A methionine in a loop of the transcriptional regulator MraZ, from Thermus thermophilus, offers a flexible, greasy side chain for a binder to close around. Aromatic residues extend this hydrophobic surface, and polar and charged ones complete the site. Here a 63-residue, three-helix minibinder is mutated against it. All structures and shifts in binding come from computation, and none has been checked by experiment.

Target sequence: MPFGEYQYSLDDKGRVVIPAPFRDFVEDGLVLTRGMEGCLYVFPLDRWKKIEEQLVNLPLTDAEARAFVRFFYSGAHKTRMDSASRVLIPPPLRLFAGLKEGGEVVIAGAPGRLEIWSQERWWKAIEEVLAKPPAPEALKGLVG

Starting binder: MDPVEQSVVDQYLAGKIDEFVAFMFLTWYRLRRRYGSADLSPDEAPEVAEEVSELLRRRREAQ

Binder helix 2 lays F20, M24, F25 and W28 across the hydrophobic surface, which includes that methionine, target M36, along with Y41, F43, F68, F71 and F72. Helix 1 meets target P59 and D62, while the loop between these helices engages target R47, Q54 and N57. Each mutant is made from and compared with the baseline, the best design so far. Mutations always refer to the binder.

L40E is predicted to be tolerated, without improving on the baseline. The helix 3 leucine rests against target M36, whereas glutamate finds no steady partner. Nearby, binder D39 and P42 pick up contacts, which may offset the loss. The mutation is not kept.

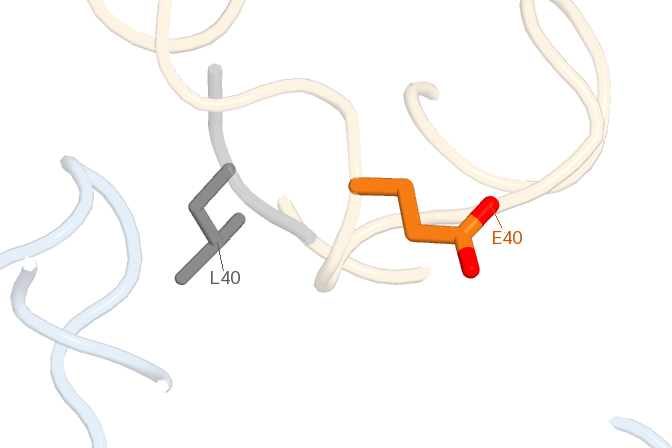
L40E, with the old binder laid onto the new pose, the old side chain gray and the new orange; target residues, blue in other close-ups, are too distant to be drawn. Each close-up shows one of several predicted models, with close polar atoms joined by dashes; only those that persist from model to model count as bonds in the text.

R32K+L40A+P42S leaves computed binding about level and is set aside. Lysine still touches target E64 but lacks arginine's salt bridge. Alanine stays against target M36 and adds a backbone-to-backbone hydrogen bond with E37, so gains and losses may cancel. Position 42 has no steady contact either way.

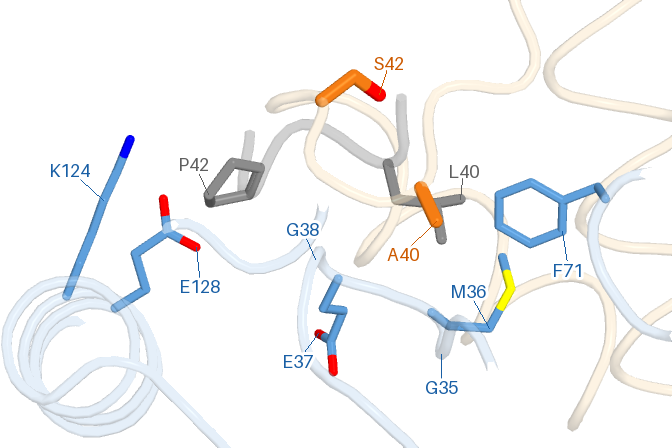
L40A and P42S, with target residues including M36, E37, G38 and F71.

K16H+E19I+F20W+R32N is expected to hurt and is dropped. Binder F20 nestles among target Y41, F43, I51 and F72, but tryptophan lies against R47 and R113 instead, perhaps because it is too large for that patch. Asparagine also reduces the salt bridge with target E64 to a hydrogen bond. Contacts at positions 16 and 19 are unchanged, though no mutation can be singled out.

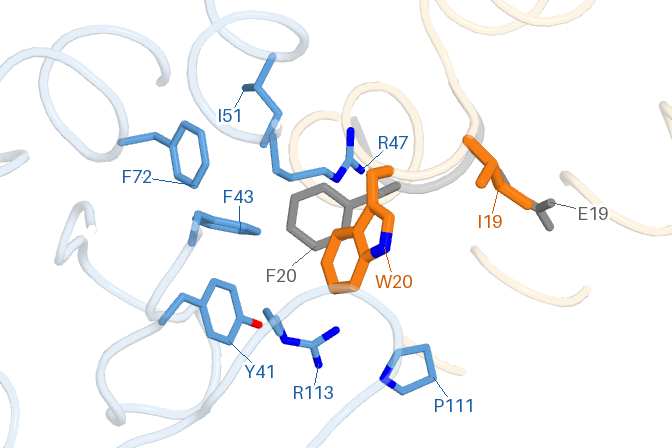
F20W and E19I, with target residues including Y41, F43, R47 and R113.

V21I is predicted to be neutral. Valine touches target Q54, and the larger isoleucine also reaches I51 and L55. Binder F20 meanwhile loses target I51, so the added methyl group may merely redistribute the packing. Valine stays.

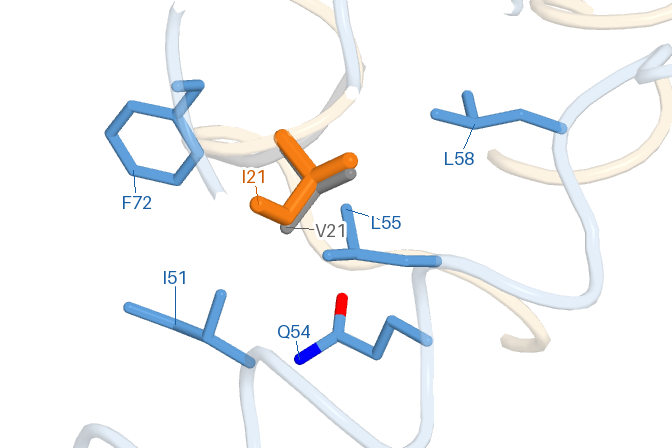
V21I beside target I51, Q54 and L55.

With D43S, computed binding hardly moves, and the baseline stands. Serine removes a negative charge close to target E128, which looks attractive on paper. Such repulsion may be weak when water can screen it.

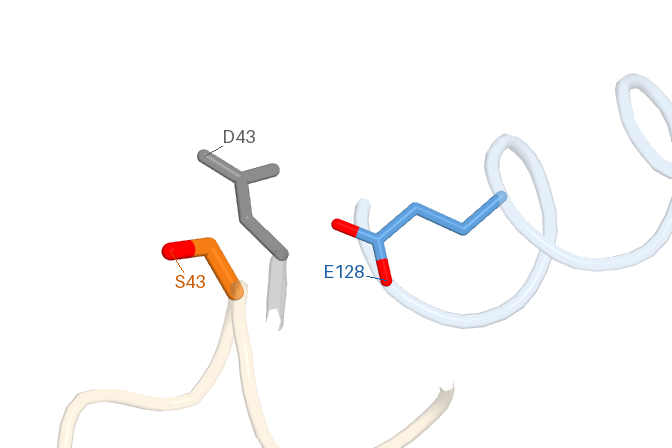
D43S near target E128.

V4L is expected to help, and it becomes the baseline. In helix 1, valine reaches only target D62, while leucine also meets P59 and E64. Its extra length probably covers more of the proline ring and the acidic residues' carbon stems. Even charged residues offer nonpolar surface.

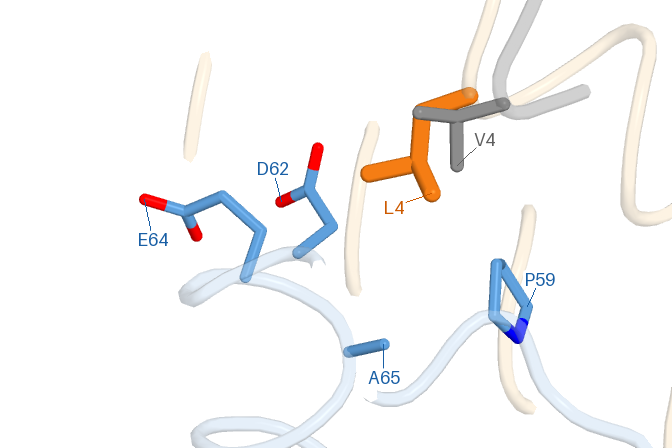
V4L with target P59, D62, E64 and A65.

W28K is predicted to be tolerated but brings no gain, so tryptophan remains. Its ring spans target M36, E64, A67, F68 and F71, of which lysine retains M36 and F71. Lysine's long carbon chain and new contacts elsewhere, such as binder F23 against target M36, may compensate.

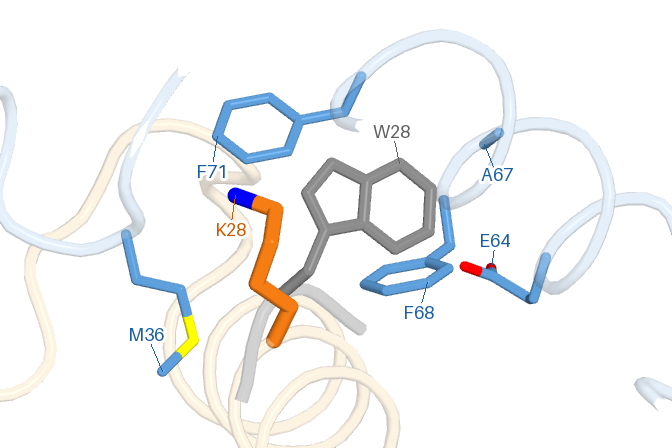
W28K with target M36, E64, A67, F68 and F71.

A38G makes no appreciable difference to computed binding and is not adopted. This helix 3 alanine has no steady contact, and glycine only grazes target F71, so little seems to be at stake.

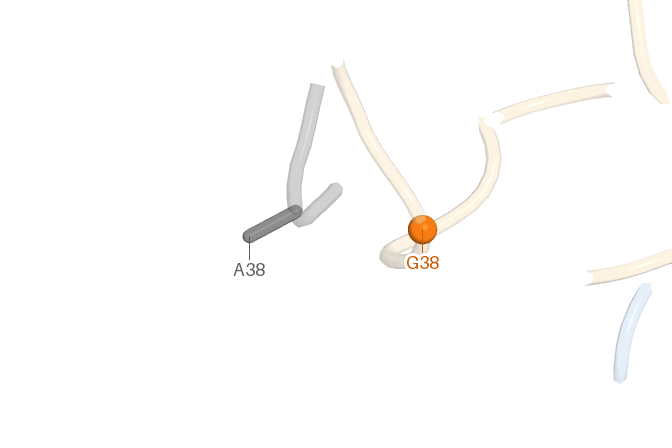
A38G, with no target residue near enough to be drawn.

For S7A+P42Y+V52A, computed binding goes up slightly, and all three mutations enter the baseline. Proline touches target R121, while tyrosine extends to G38 and F96 as well, plausibly a good setting for an aromatic ring. Binder A7 settles against target P59, which serine only brushes, and position 52 has no steady contact. Binder F20 and F25 lose target F72 and L58, respectively, possibly limiting a gain that belongs to the set as a whole.

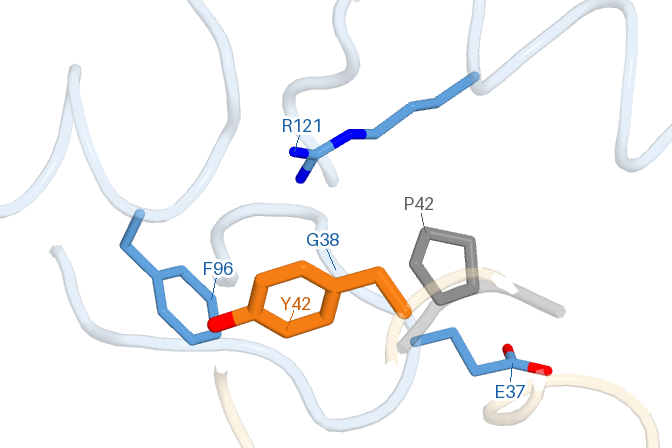
P42Y with target E37, G38, F96 and R121.

R32K+S41R+D43S+E44R is predicted to be advantageous and is carried forward. The contacts do not explain why. Lysine keeps the salt bridge to target E64 with less packing, neither new arginine has a steady partner, and serine gives up the bridge that binder D43 now makes to target K124. A less negative helix 3 might suit target acids such as E37 and E128, although D43S alone is neutral on the starting design.

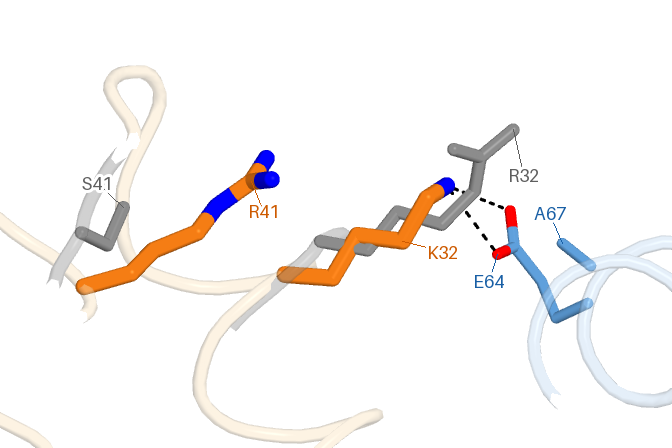
R32K and S41R, with target E64 and A67.

Computed binding holds steady with L4R. Arginine gives up leucine's contact with target P59, but forms a salt bridge with D62 and touches E64. This looks like an even exchange of hydrophobic contact for charge pairing, and leucine is retained.

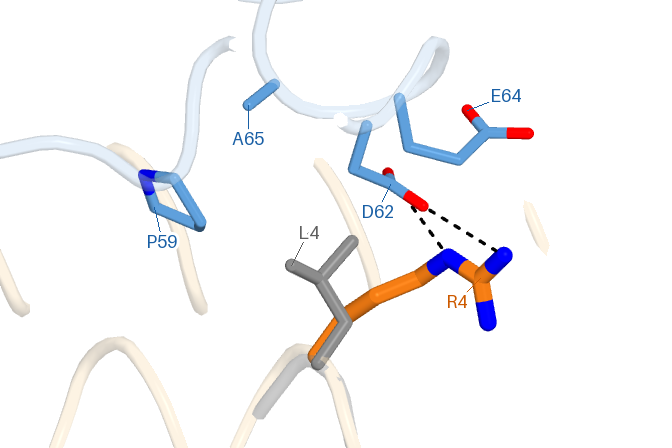
L4R beside target P59, D62 and E64.

S43Y is predicted to be severely damaging and is discarded. Serine has no steady contact, whereas tyrosine presses against target M36 and E37 and hydrogen-bonds to their backbone. Elsewhere, binder F20 loses target Y41 and R113, and binder Q11 loses its hydrogen bond to the target N57 backbone. The bulky ring may lever the binder out of position, so always look beyond a mutation's own new contacts.

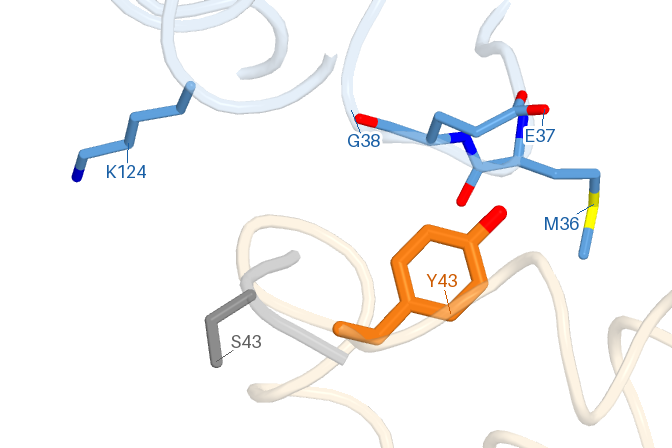
S43Y with target M36, E37, G38 and K124.

With K16Q+F25M+Y29H+A45K, computed binding goes down sharply, leaving the baseline in place. Glutamine preserves the contacts with target N57, and methionine keeps phenylalanine's partners, target A65 and F68, while adding L58. Histidine, however, scarcely reaches target E64, against which tyrosine rests, and binder K32 loses its salt bridge there. Lysine at 45 also forfeits alanine's contact with target E37. A looser fit around these acids is plausible, but the mutations' effects cannot be separated.

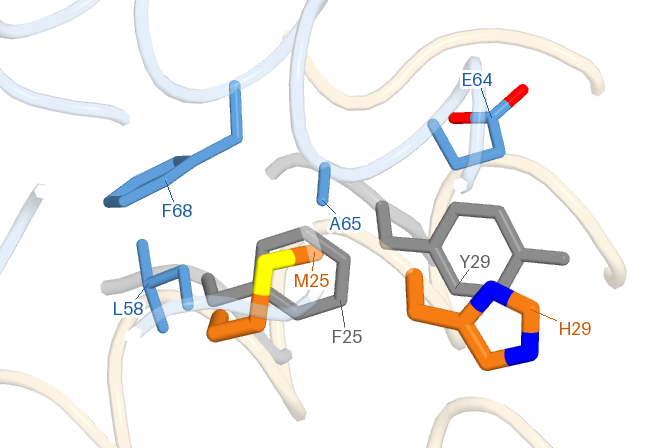
F25M and Y29H, with target L58, E64, A65 and F68.

V8I+K16N+D18Q+A45N is expected to hurt badly and is rejected. In the binder loop, D18 makes a salt bridge to target R47 and a side-chain hydrogen bond to Q54. Neutral glutamine loses both, although the backbone bond survives. Positions 8 and 16 keep their partners, while position 45 again loses target E37. Removing the aspartate is a likely contributor, but enlarging A45 is also suspect.

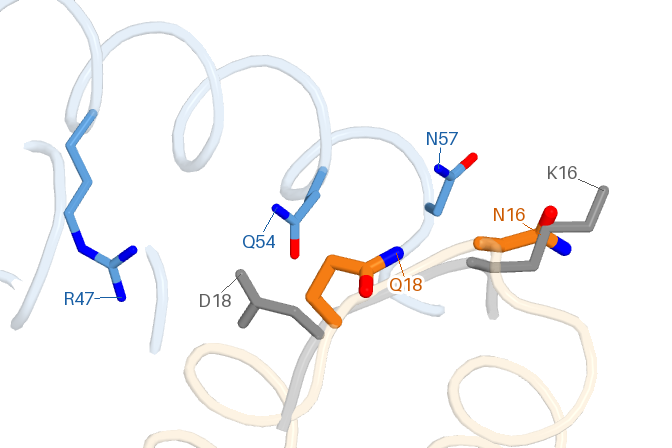
D18Q and K16N, with target R47, Q54 and N57.

K16S+F20E+K32H+S43D is predicted to be tolerated, with no gain to carry forward. Glutamate abandons phenylalanine's hydrophobic contacts but forms salt bridges with target R47 and R113, something tryptophan cannot do. Histidine loses the bridge to target E64, aspartate restores one to target K124, and serine keeps the backbone bond to target N57. These exchanges may balance out.

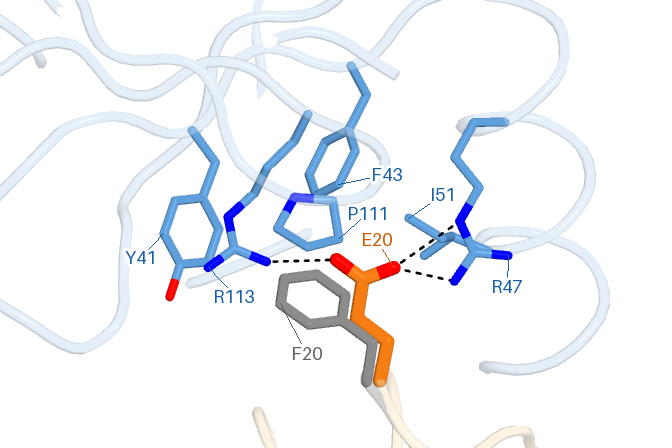
F20E with target residues including Y41, F43, R47 and R113.

A38P+Y42S+A49S+R58E is expected neither to help nor to hurt, and the baseline is unchanged. Serine at 42 loses tyrosine's contacts with target G38, F96 and R121, and the other mutated positions make glancing contact at most. Either the tyrosine contributes little, or gains elsewhere, such as binder F20 against target F72, make up for it.

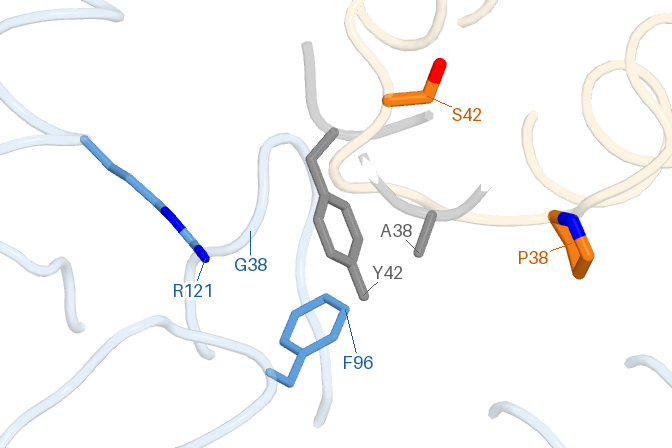
Y42S and A38P, with target G38, F96 and R121.

The best design overall is V4L+S7A+R32K+S41R+P42Y+D43S+E44R+V52A. Its computed binding is far better than that of the starting binder, and its interface is predicted with confidence.

Final binder: MDPLEQAVVDQYLAGKIDEFVAFMFLTWYRLKRRYGSADLRYSRAPEVAEEASELLRRRREAQ

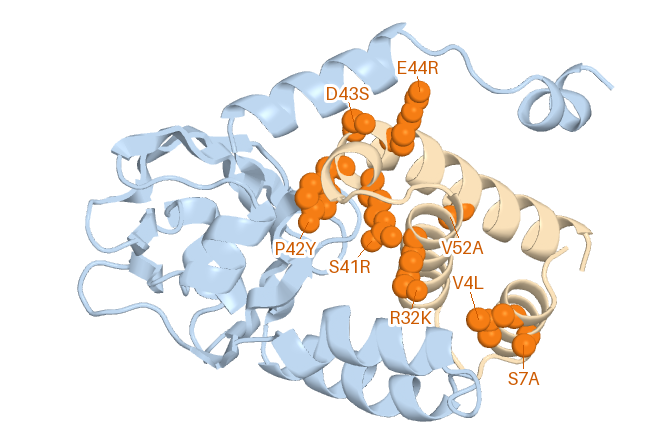
The whole final complex, with the target pale blue, the binder pale orange and side chains that differ from the start as orange spheres.

Against MraZ, the predictions favor a hydrophobic face on helix 2, with binder F20, M24, F25, T27 and W28 covering target M36 and the aromatic surface. There is some latitude: lysine is tolerated at 28, and so, alongside other mutations, is a glutamate at 20 that pairs with the target's arginines. On helix 1, they favor leucine over valine at 4, the only gain traced to a single mutation, with arginine doing about as well. Small nonpolar residues at 7 and 8 cover target P59.

Around this core, the favored design keeps aspartate at 18 for target R47 and Q54, and tyrosine at 29 with a basic residue at 32 for target E64. Position 16 holds its backbone bond to target N57 with every side chain tried. A more positive helix 3 accompanies better computed binding, while tyrosine at 42 appears optional. The predictions argue most directly against tyrosine at 43, where the small serine and aspartate both fit. With less certainty, because these changes come in groups, they discourage tryptophan at 20, losing the charge at 18, replacing F25 and Y29 together, and enlarging A45.